Designing a minibinder against a hemerythrin domain-containing protein

The starting design is a helical minibinder of 63 residues, set against a mostly helical face of a hemerythrin domain-containing protein from Roseobacteraceae. All structures and outcomes here are computed, so statements about binding are predictions and not measurements.

Target: MTDLSTQSLHDLNIDEASRPKAPKVSAATDMHRRQGRQLAAIHRHYLMEMAQIGAVLARIEARDTPPEHLKKIVLSLDMAENFRAFGSLCGRECQVLKFHHDIEGSDMFPRIEAAGGGKFREVVAKLLSEHEVVHELIIRLGRAADALADDPGEANFVQAATTYRKLEEVVRSHFGYEETELAEAIGYYLGAI

Starting binder: METVEELMERLGFSKYNKMFFRLYLKNLKENPKLHKKFSGGSKETPEEFVKKRIIRFYKIIKQ

The two are predicted to dock like this:
Amino acid sequence: MTDLSTQSLHDLNIDEASRPKAPKVSAATDMHRRQGRQLAAIHRHYLMEMAQIGAVLARIEARDTPPEHLKKIVLSLDMAENFRAFGSLCGRECQVLKFHHDIEGSDMFPRIEAAGGGKFREVVAKLLSEHEVVHELIIRLGRAADALADDPGEANFVQAATTYRKLEEVVRSHFGYEETELAEAIGYYLGAI
Amino acid sequence: METVEELMERLGFSKYNKMFFRLYLKNLKENPKLHKKFSGGSKETPEEFVKKRIIRFYKIIKQ
């Protein structure tokens, strides 16, 4: 198994082509599928909260990137507040996402595997492997945010922004796969979550 | 003086949402540095902070 901590940010990707498909639950109704899609609302909440990070990044970039100022960041009270907000949001939203994945791994996924008689093992295994990529990106974003707070500058800003955008892309793809493949099983076996 | 648990019961939270916010509260109570980082230095207790997150979450999922 490759140690993700040694891979470049560019190479921290989810392999979408290798994603197994979930088996159909023939007894599931449209009501079951609607109940399982409640996961999508939970995921939308996480994505909306993460988008606050993007908004702060945009504010930092807009205030500090006129062409005559590209080579240095001038700290003002407003800019110091923007960096503090960025660090706080990154810390909170990364940890909140980790809580979500921990509950999936410790409760939701085992319940689906057991209730499905092992038929969902490949999908669950793939989702858990994708969690590892998300977890590595969470760690890197936290480090990038701390570095930017300690030494505000263009290089640290670019690293933080690039790491955030990679995490958002990976999380959005991961959530879509989970929703597509597990909504039926969640609704049928677990009901309202 | 509504607790996190009472609030979640009143809002009709499911098993997953209750587990999530229990974990959230537990982590903030056990790690004051984490709480300070989450709250941006606010004087809120972990319970007060988590109740605000519960209300925000509820409003979002009800939209």

The binder's second helix lays Y16, M19, F20, L23, Y24 and N27 along a largely nonpolar target patch around V96, F99, H100 and I103. Its third helix brings L34 and F38 to the target's Q95, while its fourth rests F57 and I60 against H45 and forms salt bridges from R53 and R56 to E49. Mutations always refer to the binder. Each step is made on, and compared with, the best design so far, called the reference.

The first step, R53→E, is expected to reduce affinity. Arginine pairs with the target's E49, although it also lies near the positive R92. Glutamate finds no steady partner, which suggests that the salt bridge is worth more than relief from that repulsion.

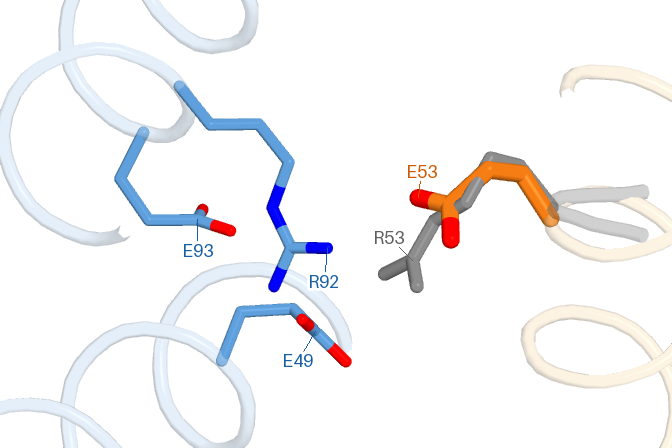
R53→E near target E49, R92 and E93, with the old side chain in gray, the new one in orange and target residues in blue. Each close-up shows one of several predicted models, with close polar atoms joined by dashes; the description keeps to bonds found in a majority of the models.

Making M19→F, R56→K and F57→A together is expected to reduce affinity sharply. The original residues touch the target's I103 and D107, E49, and H45, respectively. The variant cannot be placed on the target with confidence, so its contacts are unknown and no single mutation can be blamed.

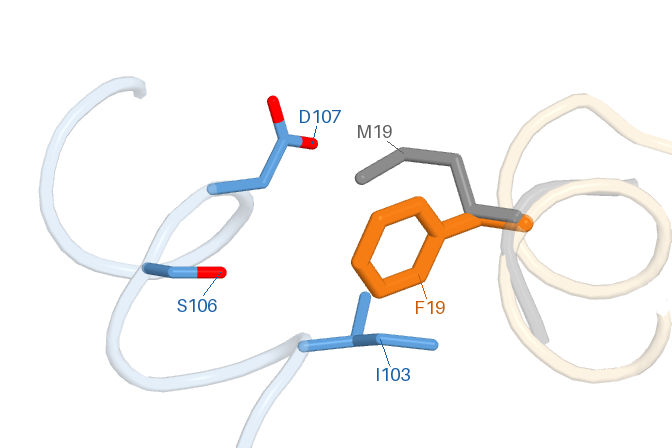
M19→F beside target I103, S106 and D107, with the variant laid onto the earlier design's pose.

N27→E leaves predicted affinity about where it was. Both side chains lean on the target's F99, and the added charge finds no partner. The starting design remains the reference.

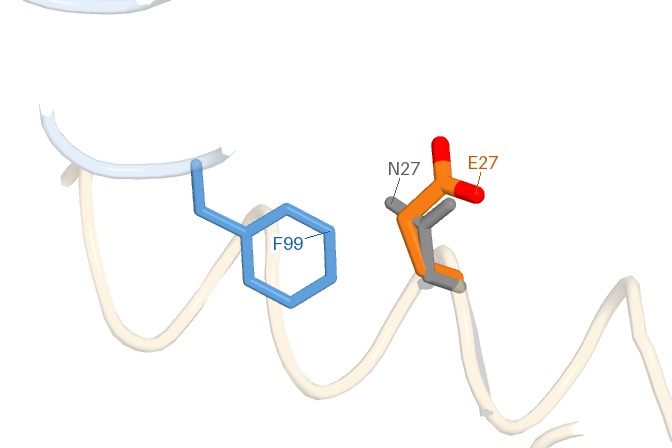
N27→E beside target F99.

With L34→F, affinity is expected to fall. Leucine sits against the target's Q95, whereas phenylalanine only grazes it. The rigid ring may fit less well here than a branched aliphatic side chain.

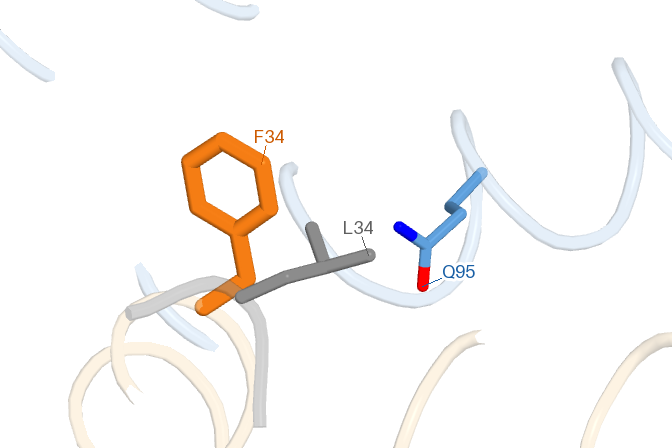
L34→F beside target Q95.

S14→G is expected to enhance affinity. In the loop before the second helix, serine touches the target's terminal I193 and hydrogen-bonds to its backbone. Glycine gives up most of this contact, but the binder's Y16 gains a backbone hydrogen bond with I193 and trades its contacts with I42 and H100 for D107. A more flexible loop may let the helix settle better. This variant becomes the reference.

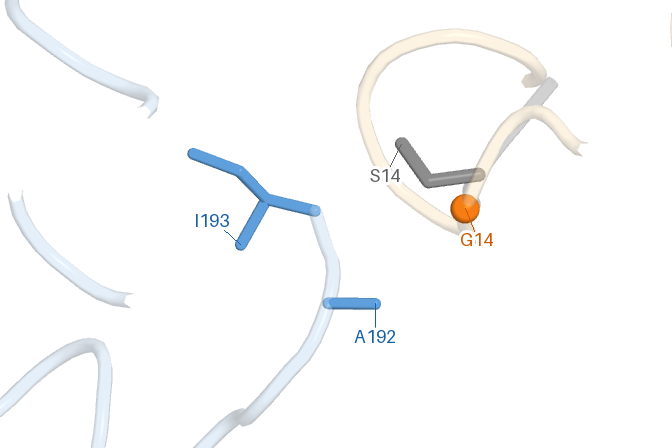
S14→G near target A192 and I193.

Next, R56→M is expected to reduce affinity. Arginine lies along the target's E49 and forms a salt bridge with it, while neutral methionine hardly reaches it. The lost charge pair is the likely cause.

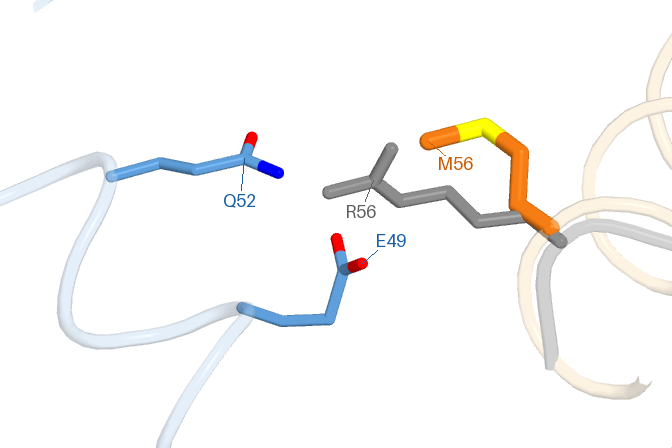
R56→M near target E49 and Q52.

For I60→S, the prediction is enhanced affinity. Isoleucine contacts the target's H45 and M48. Serine lets go of M48 but stays against H45 and hydrogen-bonds to it, and the binder's R53 gains contact with R92 and a salt bridge to E93. A small polar residue seems to suit the histidine and may let the fourth helix sit more favorably. The mutation is carried forward.

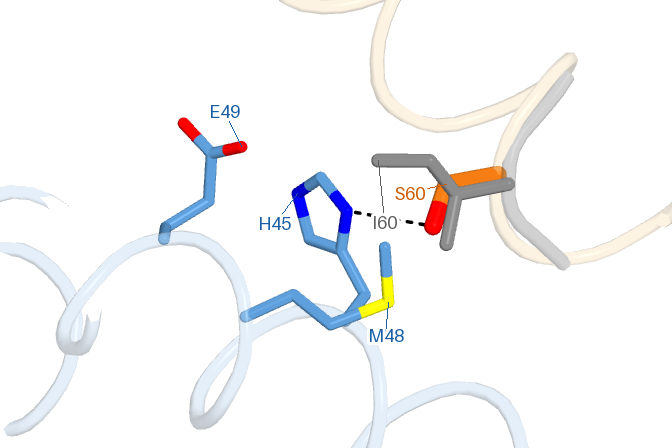
I60→S near target H45, M48 and E49.

The combination of N17→S, F20→N and F57→W is expected to reduce affinity greatly. Serine keeps the backbone hydrogen bond to the target's I193 but loses asparagine's close fit against it, and tryptophan touches I42 and H45 as phenylalanine does. At position 20, a ring that spans Y46, V96, F99, H100 and I103 gives way to a hydrogen bond with Y46. Uncovering that patch is a plausible cause, though the step does not separate the mutations.

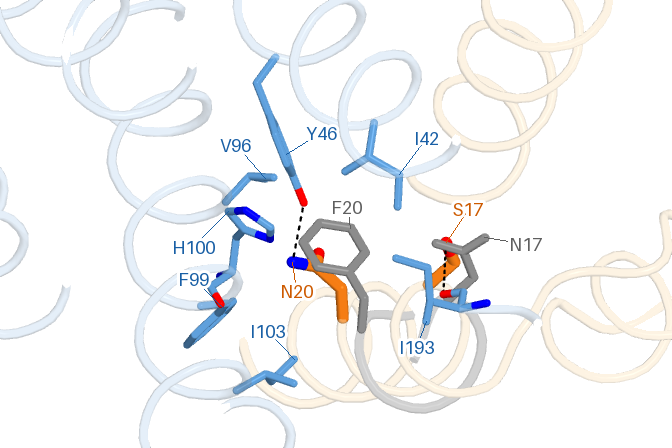
F20→N and N17→S among target I42, Y46, V96, F99, H100, I103 and I193.

Together, K15→H, Y16→F and L23→Y are expected to enhance affinity. Histidine replaces lysine's salt bridge to the target's D107 with a hydrogen bond, and rests against R111 without lysine's like charge. F16 loses tyrosine's hydrogen bonds to D107 and I193 but reaches I42, H100 and E104, while still touching I103, M108 and I193. Y23 keeps leucine's contacts with F99 and I103 and adds a hydrogen bond to D102. Elsewhere, the binder's F38 extends to V96 and F99, and M19 withdraws. Any of the three mutations could contribute, and all enter the reference.

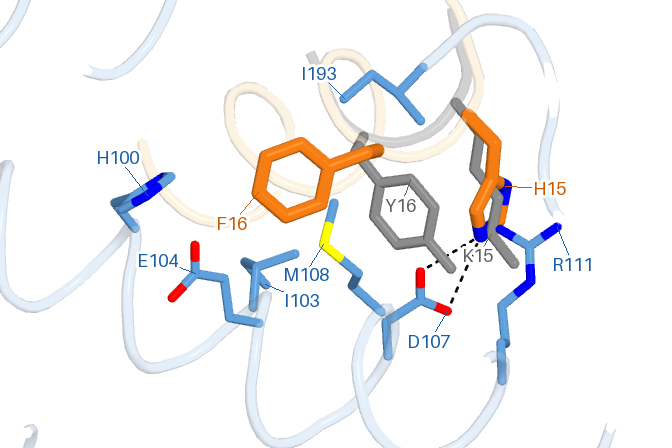
Y16→F and K15→H among target H100, I103, E104, D107, M108, R111 and I193.

H15→R makes no appreciable difference to expected affinity. Arginine turns the hydrogen bond with the target's D107 into a salt bridge, but puts positive charge next to R111. The two effects may cancel, and histidine stays.

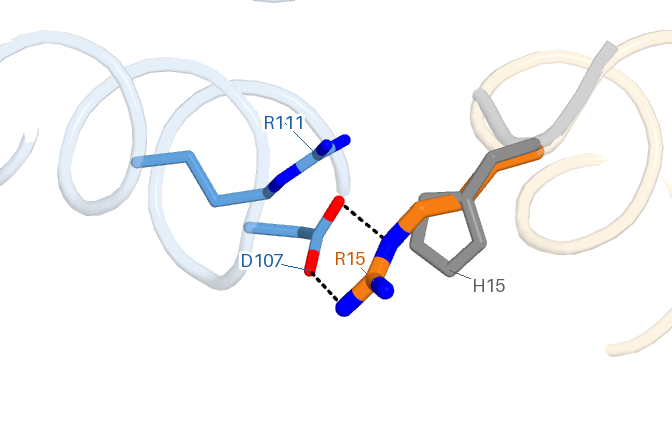
H15→R beside target D107 and R111.

Predicted affinity also holds steady with F38→L. Leucine keeps the contacts with the target's R92 and Q95 but falls short of V96 and F99, while the binder's L34 moves against Q95. The ring's longer reach appears dispensable, although the reference retains it.

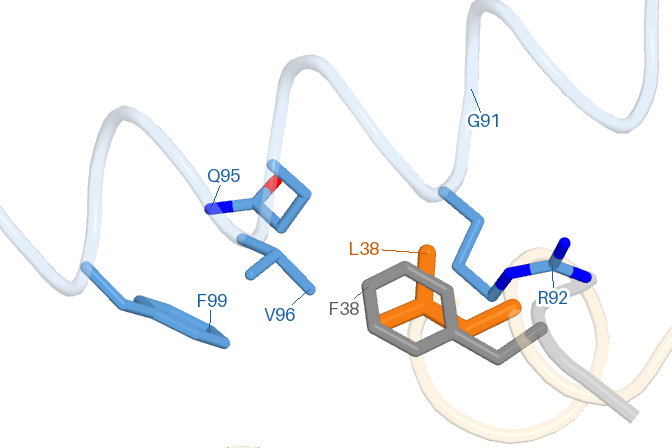
F38→L near target G91, R92, Q95, V96 and F99.

L34→Y is expected to reduce affinity. In this reference, leucine only brushes the target's Q95 and F99. Tyrosine engages both, and the binder's F38 shifts from V96 toward G91. The contacts do not readily explain the decline, but the earlier phenylalanine result also suggests that a ring is a poor fit here.

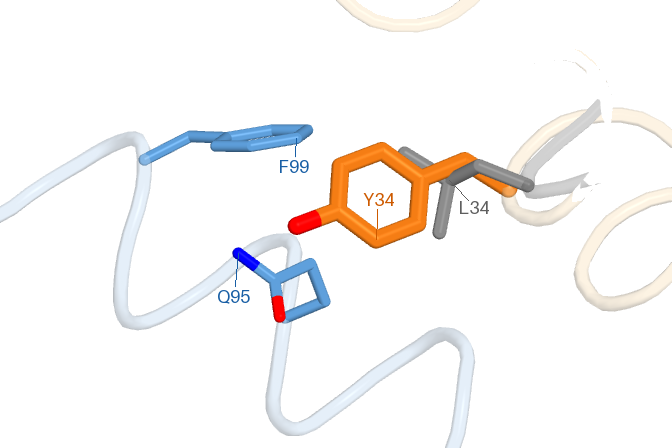
L34→Y beside target Q95 and F99.

A drop in affinity is expected from Y23→R. Arginine still touches the target's F99 and I103 and forms a salt bridge with D102 in place of tyrosine's hydrogen bond. The binder's F38 also pulls back from V96 and F99 as M19 returns to the interface. The charge pair apparently cannot make up for an aromatic ring on this nonpolar surface.

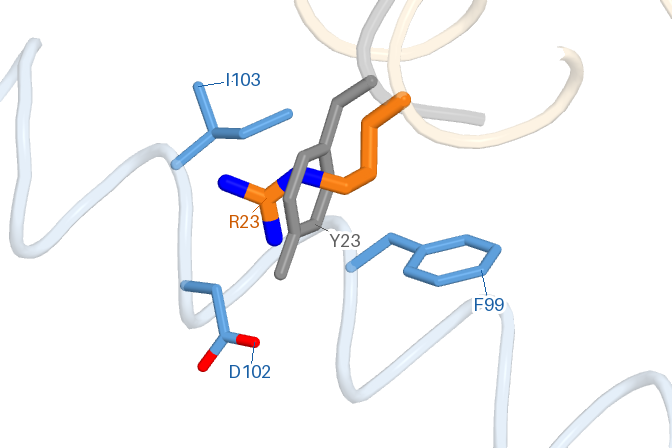
Y23→R beside target F99, D102 and I103.

N27→K is predicted to leave affinity essentially unchanged and is not kept. Lysine lies against the target's F99, as asparagine and glutamate do, so the position seems indifferent to charge.

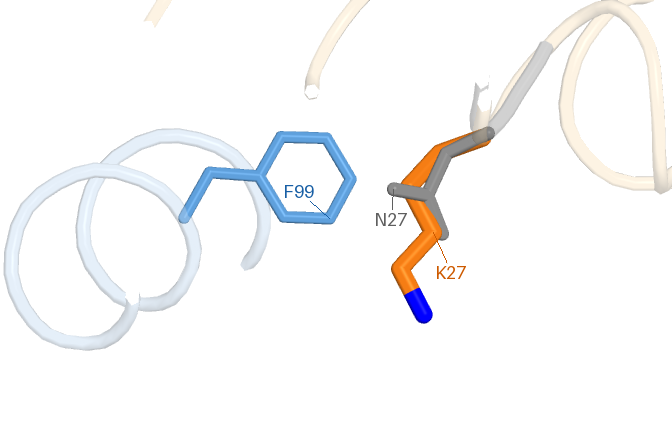
N27→K beside target F99.

Enlarging the ring with F20→W is expected to reduce affinity. Tryptophan keeps phenylalanine's contacts with the target's Y46, V96, F99 and H100, reaches I103 and hydrogen-bonds to Y46. These gains do not account for the outcome, and the larger ring may crowd a site that phenylalanine already fills.

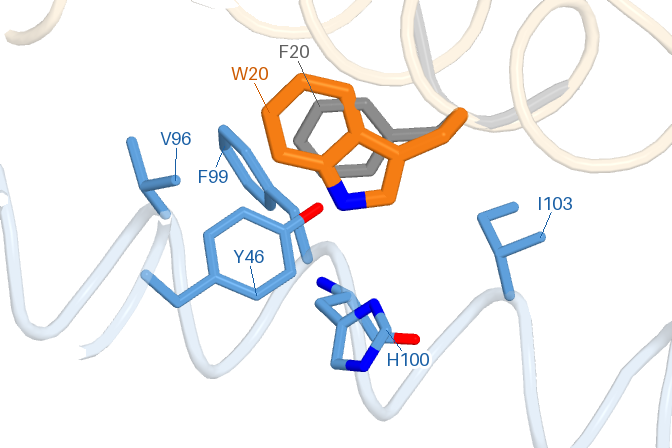
F20→W among target Y46, V96, F99, H100 and I103.

I61→M has little effect on expected affinity. Either hydrophobic side chain covers the target's A41 and I42, and the reference keeps isoleucine.

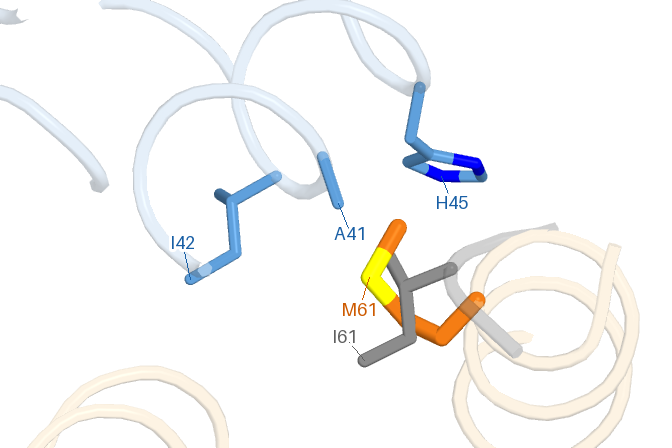
I61→M near target A41, I42 and H45.

Combining Y23→M, L34→D and Q63→R is expected to reduce affinity. Methionine keeps the contacts with the target's F99 and I103 but loses the hydrogen bond to D102. Aspartate only skims Q95, and arginine brings a like charge near R44, which glutamine scarcely contacts. Each could carry a cost, though losing Y23 fits the earlier result at that position.

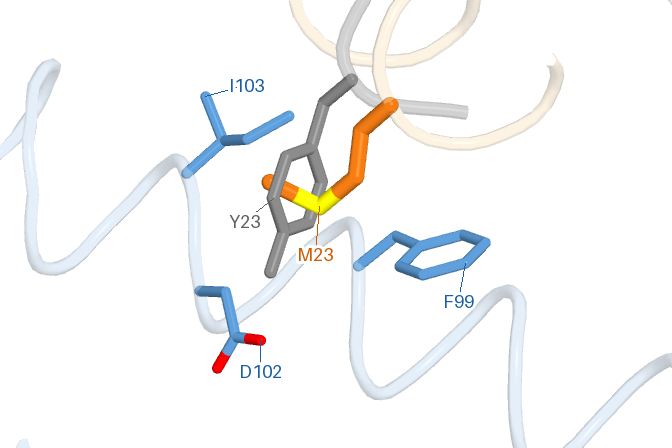
Y23→M beside target F99, D102 and I103.

The best design overall carries S14→G, K15→H, Y16→F, L23→Y and I60→S. It is expected to have much higher affinity than the starting design, and its interface is modelled with confidence.

Final binder: METVEELMERLGFGHFNKMFFRYYLKNLKENPKLHKKFSGGSKETPEEFVKKRIIRFYKSIKQ

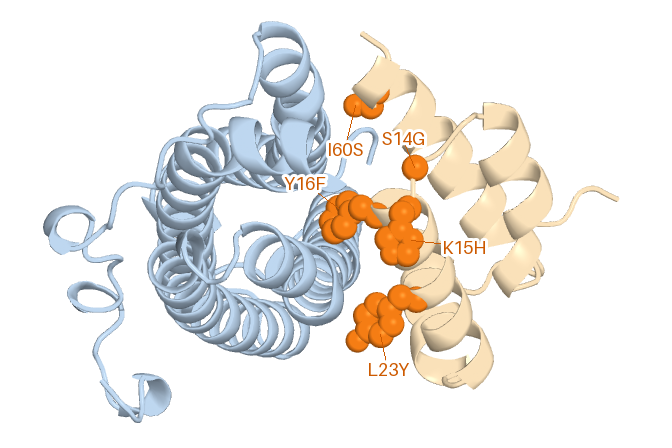
The final complex, with the target in pale blue, the binder in pale orange and the side chains that differ from the start as orange spheres.

For this target, the predictions favor an aromatic face on the binder's second helix. F16 sits among the target's I42, H100, I103 and M108, F20 and Y24 cover V96 and F99, and Y23 combines ring contact with a hydrogen bond to D102. At the start of that helix, they favor glycine at 14, which accompanies backbone contact with I193, and accept histidine or arginine at 15 beside D107. On the fourth helix, they favor arginines at 53 and 56 facing E49 and a small hydrogen-bonding residue at 60 beside H45. F57 and I61 cover the target's I42, although position 57 is never tested alone.

Position 27 tolerates either charge, 38 accepts leucine and 61 accepts methionine. The predictions argue against reversing the charge at 53 or removing it at 56, placing a ring at 34, enlarging F20 or giving up Y23. Added contacts alone are a poor guide, since tyrosine at 34 and tryptophan at 20 both touch more of the target yet are expected to reduce affinity.